Substitutions in a minibinder against a GrpB family protein

A tryptophan on a loop was the most distinctive residue of the site on this target, a GrpB family protein from Bacillales. The site also included a helix bearing an adjacent arginine and proline, strands carrying histidines, and many lysines. The starting binder was a 75-residue minibinder with three helices and an aspartate-rich loop between the second and third. All structures here were modelled, and every effect on binding was a prediction drawn from them, with nothing measured.

Target sequence: MITPIVLLEEYNLNWEKQFAYEKDKIIEAIGKHILEIEHIGSTSIKGMVAKPIIDIMVGVKDLQSVAQFVKPLEKIEFEYIHKPELIDRRFFRKGEWGQGICHLHICEISGTEWNEKLSFRDYLRSNPQKAKEYALLKKELASKYTDDRPTYTKKKEPFIRDVIEIAGRELF

Starting binder sequence: MSRRSRRSRRSRRRARLEAQREASRAVYLPRLLRKPGASPAAVAEFDRVLGSFLDDDSDDGSSSAIIRYLLALIE

Computed backbone of the complex, before any changes:
Amino acid sequence: MITPIVLLEEYNLNWEKQFAYEKDKIIEAIGKHILEIEHIGSTSIKGMVAKPIIDIMVGVKDLQSVAQFVKPLEKIEFEYIHKPELIDRRFFRKGEWGQGICHLHICEISGTEWNEKLSFRDYLRSNPQKAKEYALLKKELASKYTDDRPTYTKKKEPFIRDVIEIAGRELF
Amino acid sequence: MSRRSRRSRRSRRRARLEAQREASRAVYLPRLLRKPGASPAAVAEFDRVLGSFLDDDSDDGSSSAIIRYLLALIE
Repeated sequence: MITPIVLLEEYNLNWEKQFAYEKDKIIEAIGKHILEIEHIGSTSIKGMVAKPIIDIMVGVKDLQSVAQFVKPLEKIEFEYIHKPELIDRRFFRKGEWGQGICHLHICEISGTEWNEKLSFRDYLRSNPQKAKEYALLKKELASKYTDDRPTYTKKKEPFIRDVIEIAGRELF
Repeated sequence: MSRRSRRSRRSRRRARLEAQREASRAVYLPRLLRKPGASPAAVAEFDRVLGSFLDDDSDDGSSSAIIRYLLALIE
């Protein structure tokens, strides 16, 4: 019997507390370089079903400065993981897989990664019907692609892109 | 937590990650191997990118560039 790879949990109020705790630690470690710090992803949307992974996004002026963050973040258990495919984002991970993982994403402020993650979060926070559609989509895909995380992730992309595009038109 | 407990947790993490990699590899590697031009180099790049994707377990599009690249290798 294989434990499903894609496991969704109902919204957990402790996710807000986990974010707040990690935010404080990150600010203590690298705060003078932070322009903005945000809770992103599904765990930042009240009532949203999600994998229990806290996603934090830090906005900086210049990604070249991230080299200075590696050691301070390591001291608070965020490990830098180099991913050549990520041009506009740097990735750090805290915790063990399946045991309260927290991801830290560092992007340039007002860049595409920054704007898209916030637009998605903010639109779903303010549009309960769209949030409900996303929750149902994720549950359907997780059931269908339980052991196929790449396909689960890929099939969410059209919805995510649509929300980002709608949010951008409504803001302008 | 003792040094011995930390080593056990790290060993379990590596085992779980490897199990996930093996499961995902079983789904996708046959598709790669059926492509014209499949090669040991193509398999190595697929394995590298799969590992990169699996390390980023975020739920909401943060892996988009990685997953698009991974799937392009096998389509």

A script chose the substitutions. Each design was built on and compared with the baseline, meaning the best design up to that point.

Design 1. L54Y replaced a leucine in binder helix 2 whose backbone hydrogen-bonded to target R149. The substitution was predicted to be helpful, and it entered the baseline. The tyrosine lay against target P150, while binder D55 gained a salt bridge to target K83 and binder Y28 lost its hydrogen bonds to target D148 and T151. Aromatic rings often stack well on proline, which may explain the gain.

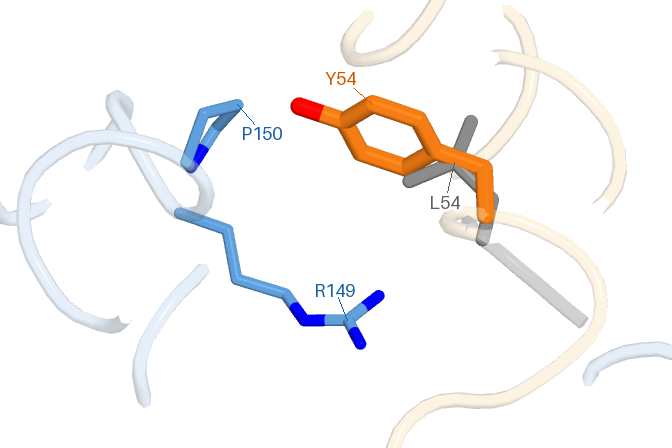
Binder substitution L54Y, with the old side chain in gray, the new one in orange, and target R149 and P150 in blue. These views use one predicted model apiece and draw its polar contacts as dashes; the description keeps to bonds found in a majority of the models.

Design 2. In binder helix 1, R10M exchanged an arginine that rested against target E96 and Q99 for methionine. This was predicted to be harmless but no improvement, so the baseline stood. Methionine kept the contact with Q99 and gave up the one with E96, suggesting that a positive charge here contributed little.

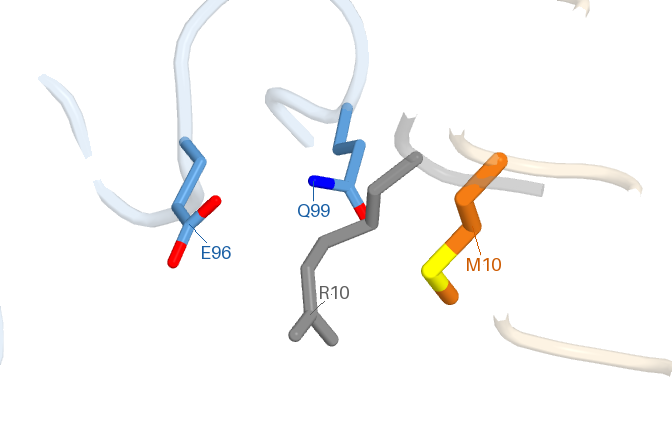
Binder substitution R10M beside target E96 and Q99.

Design 3. S52T added a methyl group to a serine in binder helix 2 that hydrogen-bonded to target K83 and E85 through its hydroxyl, and to K83 through its backbone. The change was predicted to be harmful and was dropped. Threonine kept the backbone bond and touched K83, but the hydroxyl bonds disappeared, as did the salt bridge from binder D55 to target K83. The branched side chain probably could not aim its hydroxyl as serine had.

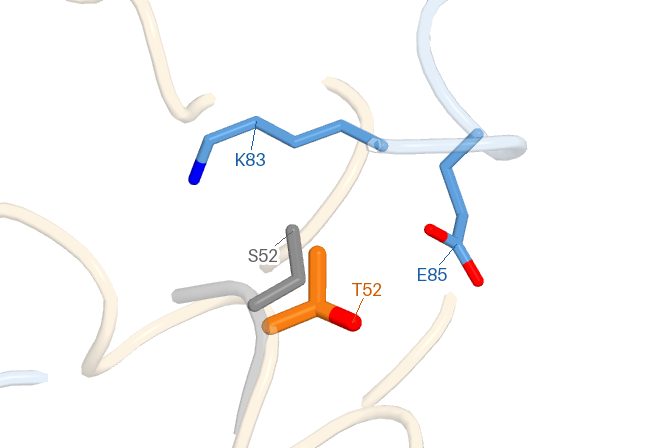
Binder substitution S52T with target K83 and E85.

Design 4. Binder R13, in helix 1, hydrogen-bonded to the backbone of target G98 and touched target Q99. Shortening it through R13T was predicted to be neutral, and arginine stayed. Threonine settled against G98, while binder Y54 gained a backbone hydrogen bond to target W97 and binder D55 lost its bridge to target K83. These shifts may have offset one another.

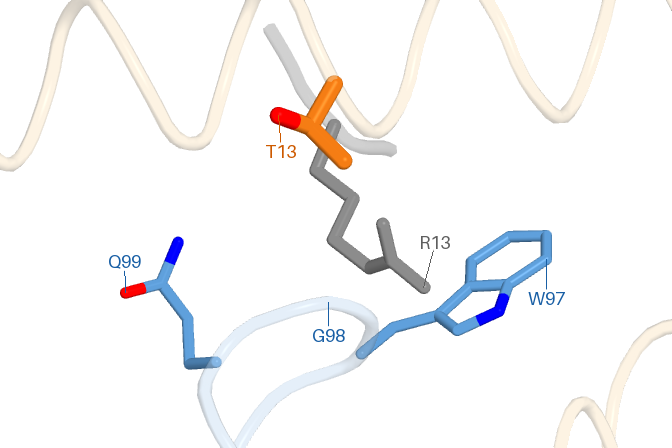
Binder substitution R13T near target W97, G98 and Q99.

Design 5. R16E reversed the charge of a binder helix 1 residue that hydrogen-bonded to the backbone of target P4 and leaned on target I5. The reversal was predicted to be harmless, with no benefit to carry forward. Glutamate lost those contacts and only grazed target T3, so this arginine's hold on the target's N-terminal segment seemed dispensable.

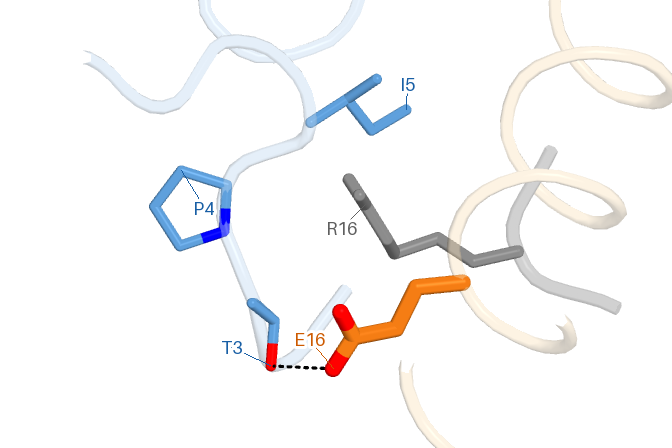
Binder substitution R16E alongside target T3, P4 and I5.

Design 6. S58N enlarged a serine in the binder's acidic loop that sat against target I53 and H103 and hydrogen-bonded to target D55 and H103. Predicted to be harmful, it was not kept. Asparagine made none of those contacts and merely brushed target K51, and nearby binder D56 also lost hold of target H103. The space probably suited only a small side chain, with a larger one unsettling its neighbours in the loop.

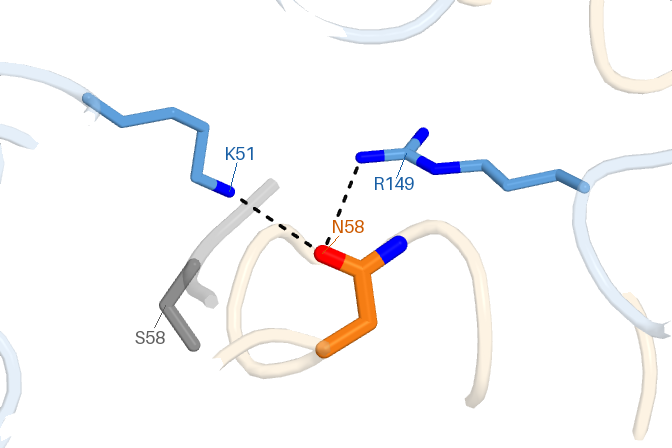
Binder substitution S58N, with the old binder overlaid on the new pose and target K51 and R149 drawn.

Design 7. Q20D put a shorter, acidic side chain in binder helix 1, where glutamine had touched target I5. The predicted effect was helpful, and this design became the baseline. Aspartate retained the I5 contact and added a hydrogen bond to the backbone of target R149, although binder L17 lost contact with target W97. The new bond was the likely source of the gain, since a carboxylate is a good acceptor for a backbone amide.

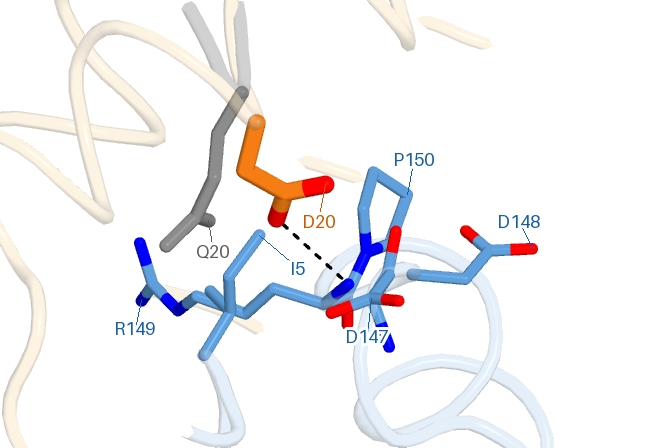
Binder substitution Q20D among target I5, D147, D148, R149 and P150.

Design 8. S24A removed the hydroxyl from a binder helix 1 serine that only skimmed target P150. It was predicted to be neutral and was not adopted. Alanine made fuller contact with the proline, but the surface involved was presumably too small to matter.

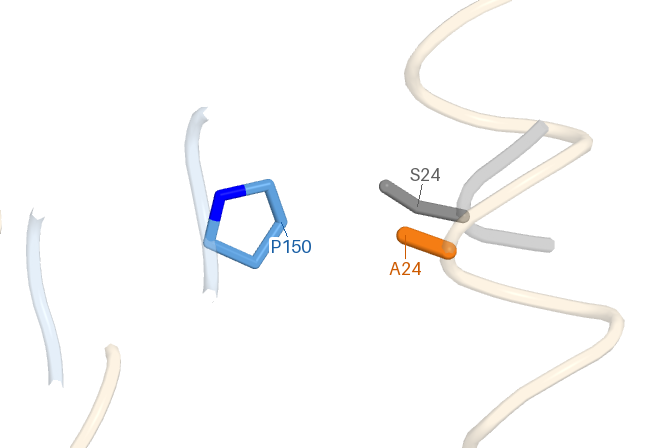
Binder substitution S24A next to target P150.

Design 9. F53W enlarged an aromatic residue in binder helix 2 that nestled against target R149, P150 and T153, with its backbone hydrogen-bonded to R149. This substitution was predicted to be strongly harmful, and phenylalanine remained. Tryptophan preserved the backbone bond and the P150 and T153 contacts but no longer lay against R149. Elsewhere, binder D20 came near the like charge of target D148, and binder D56 lost its hydrogen bond to target H103. The bulkier ring may have shifted the binder's seating, spreading the cost across the interface.

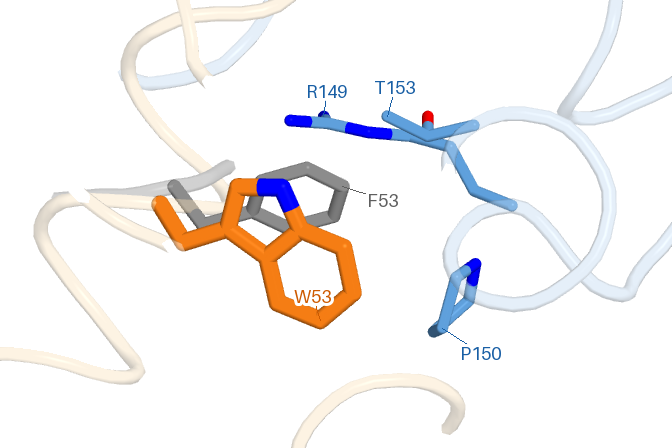
Binder substitution F53W with target R149, P150 and T153.

Design 10. Three binder substitutions came together: S11R in helix 1, A42N in helix 2 and I67L in helix 3. The serine had grazed target Q99, the alanine had no lasting target contact, and the isoleucine had rested on target P150. The combination was predicted to be helpful, and all three joined the baseline. Binder R11 and N42 had no steady partner on the target, whereas L67 reached target T153 and K154 as well as P150. A better fit of leucine against that helix was a plausible reason, but no design separated its effect from the other two.

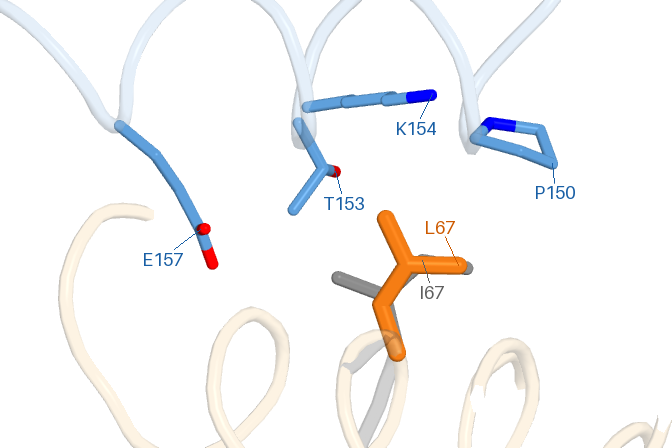
Binder substitution I67L beside target P150, T153, K154 and E157.

Design 11. R21Y placed an aromatic ring in binder helix 1, where arginine had made only glancing contact with target W97. The prediction was neutral, leaving the baseline as it was. Tyrosine formed no persistent contact with the target, suggesting that this position lay at the margin of the interface.

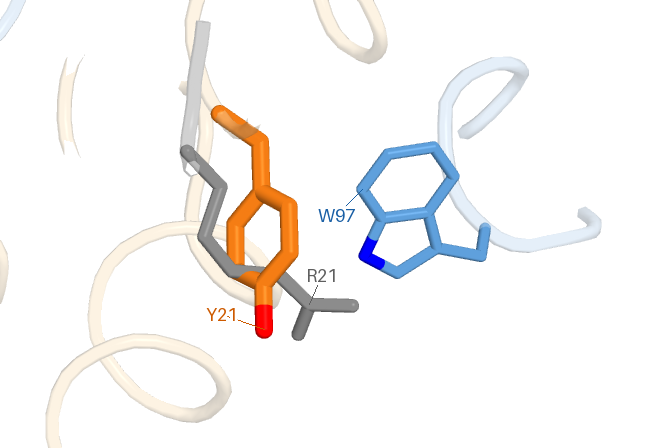
Binder substitution R21Y and target W97.

Design 12. D56G removed a binder loop side chain that touched target F91 and H103 and hydrogen-bonded to H103, while sitting near the like charge of target D55. Its backbone also bonded to target R149. The removal was predicted to be harmful and was discarded. Glycine retained only faint contact with target K83, F91 and H103. Any relief of repulsion was apparently outweighed by the lost contacts, and perhaps by a more flexible loop.

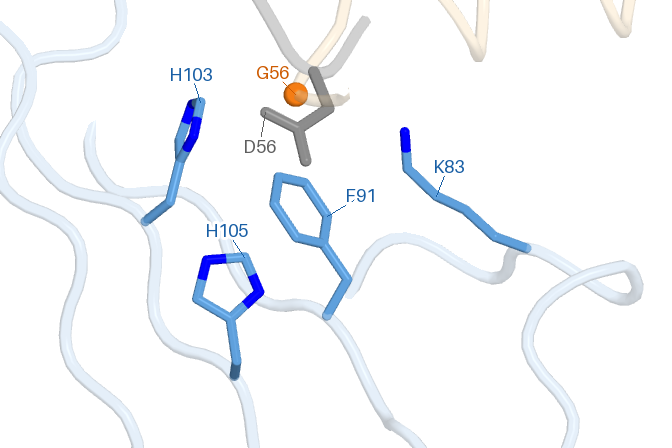
Binder substitution D56G among target K83, F91, H103 and H105.

Design 13. R10E made binder position 10 acidic. In this baseline, the helix 1 arginine lay against target Q99 and bonded to it through its own backbone. The substitution was predicted to be harmful, so arginine was retained. Glutamate still touched Q99, but it lost the hydrogen bond and sat close to target E96. Because uncharged methionine had been tolerated here, repulsion from E96 was a likelier cause than loss of the positive charge.

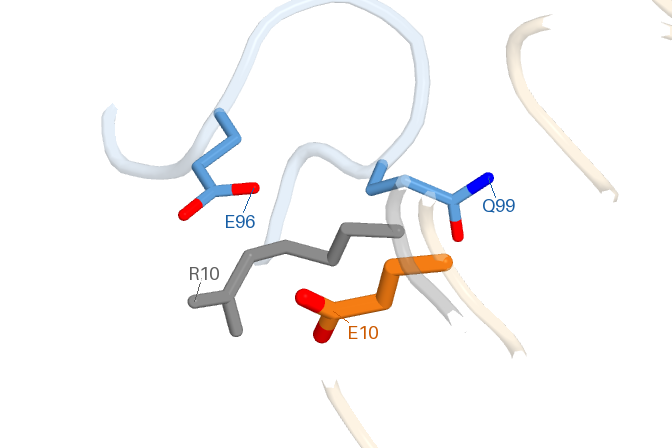
Binder substitution R10E beside target E96 and Q99.

Design 14. R10M and S24A in binder helix 1 were combined with S62A in helix 3. Beforehand, the arginine contacted target Q99, binder S24 skimmed target P150, and binder S62 lay against target L86 and R89. Together they were predicted to be harmless without helping, and none was kept. Methionine touched target G98 and Q99, binder A24 only brushed P150, and binder A62 sat loosely by target L86, R89 and H105. As the first two substitutions had each been neutral alone, the hydroxyl of binder S62 probably mattered little too.

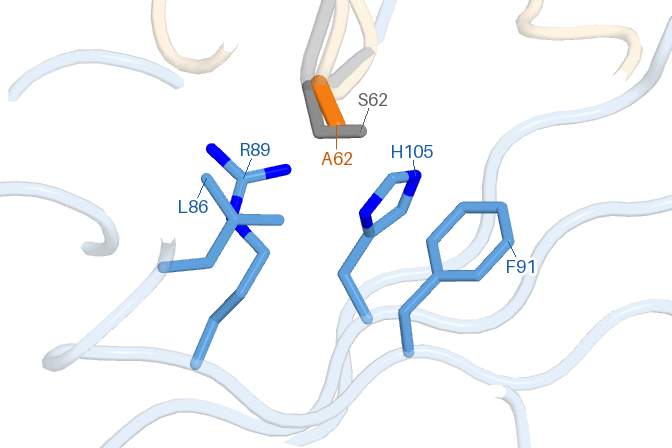
Binder substitution S62A with target L86, R89, F91 and H105.

Design 15. Y69A stripped the ring from a binder helix 3 tyrosine that leaned on target E85. Losing it was predicted to be harmless, though the baseline did not change. Alanine still reached E85, so the contact apparently did not depend on the ring.

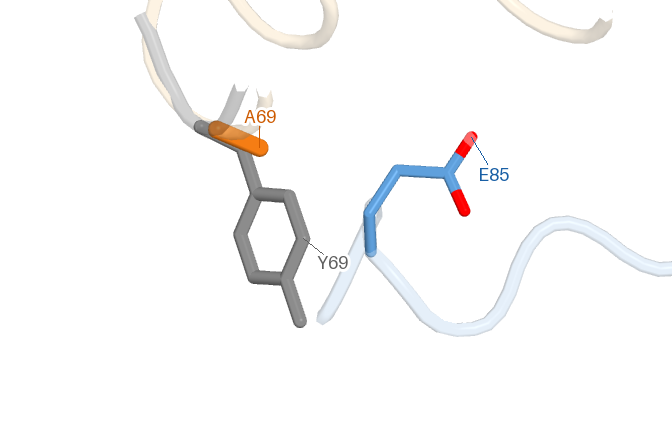
Binder substitution Y69A next to target E85.

Design 16. Y54T put a small, branched residue in binder helix 2, where tyrosine by then contacted target W97, R149 and P150 and made a backbone hydrogen bond to R149. The change was predicted to be severely harmful and was rejected. The binder could not be placed reliably on the target, so there were no new contacts to interpret. Given that leucine had been workable and tyrosine better, the position probably needed a large, mostly nonpolar side chain. Threonine's poor fit in helices may have added to the cost.

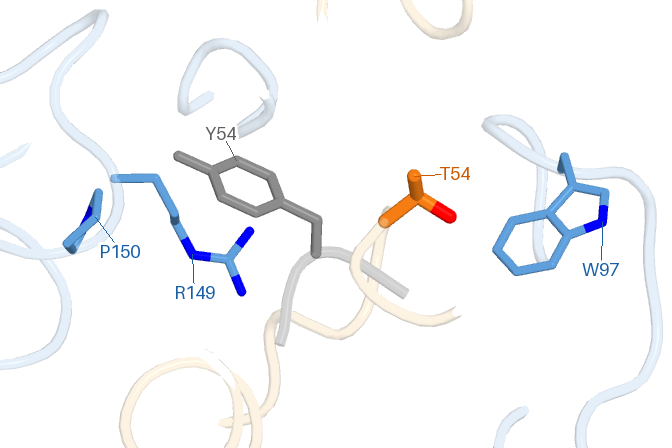
Binder substitution Y54T with target W97, R149 and P150.

Design 17. D55H replaced an aspartate in binder helix 2 that formed salt bridges with target K83 and R93, touched target W97 and hydrogen-bonded to the backbone of target G98. Histidine was predicted to be harmful here, and the baseline held. Only the W97 contact survived, most likely because a largely uncharged ring could not stand in for a carboxylate between basic side chains.

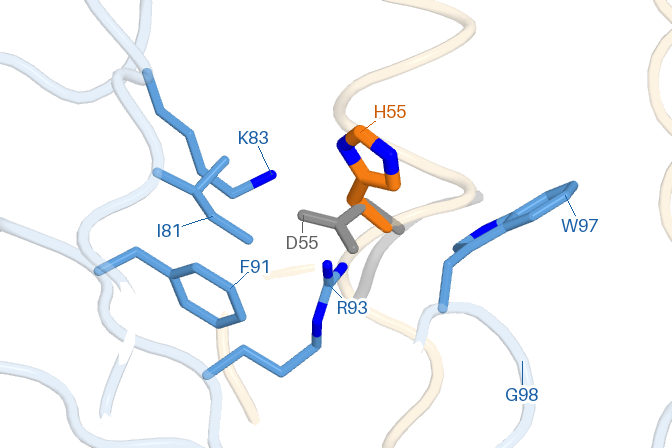
Binder substitution D55H among target I81, K83, F91, R93, W97 and G98.

The best design overall was design 10, which carried S11R, Q20D, A42N, L54Y and I67L. It was predicted to bind far better than the starting binder, and its interface was modelled with confidence.

Final binder sequence: MSRRSRRSRRRRRRARLEADREASRAVYLPRLLRKPGASPANVAEFDRVLGSFYDDDSDDGSSSAILRYLLALIE

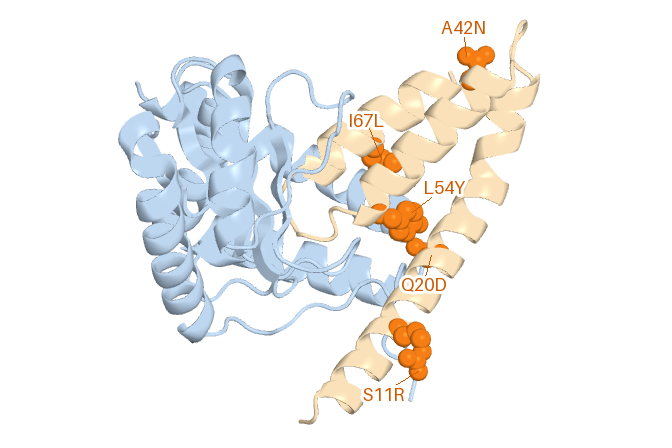
The whole final complex, with the target in pale blue, the binder in pale orange, and side chains that differ from the start as orange spheres.

Taken together, the predictions favored a nonpolar cluster around target R149, P150 and T153. Its core was phenylalanine at binder position 53 and tyrosine at 54, which also reached target W97. Aspartate at binder position 20 added a bond to the target backbone nearby. Leucine at 67 extended the cluster, although it was tested only in combination.

They also favored small polar and acidic side chains along binder helix 2 and the following loop: S52 for target K83 and E85, D55 for target K83 and R93, D56 for target F91 and H103, and S58 for target I53 and D55. Binder D57, D59 and D60 formed modelled salt bridges with the target's basic group of K51, K138, R149 and K156, but were never varied. Binder positions 13, 16, 21, 24, 62 and 69 tolerated the substitutions tried without gaining from them.

The predictions weighed most heavily against a larger ring at binder position 53 and a small, branched residue at 54. They also disfavored enlarging the serines at 52 and 58, giving up the aspartates at 55 and 56, and placing a negative charge at 10, beside target E96.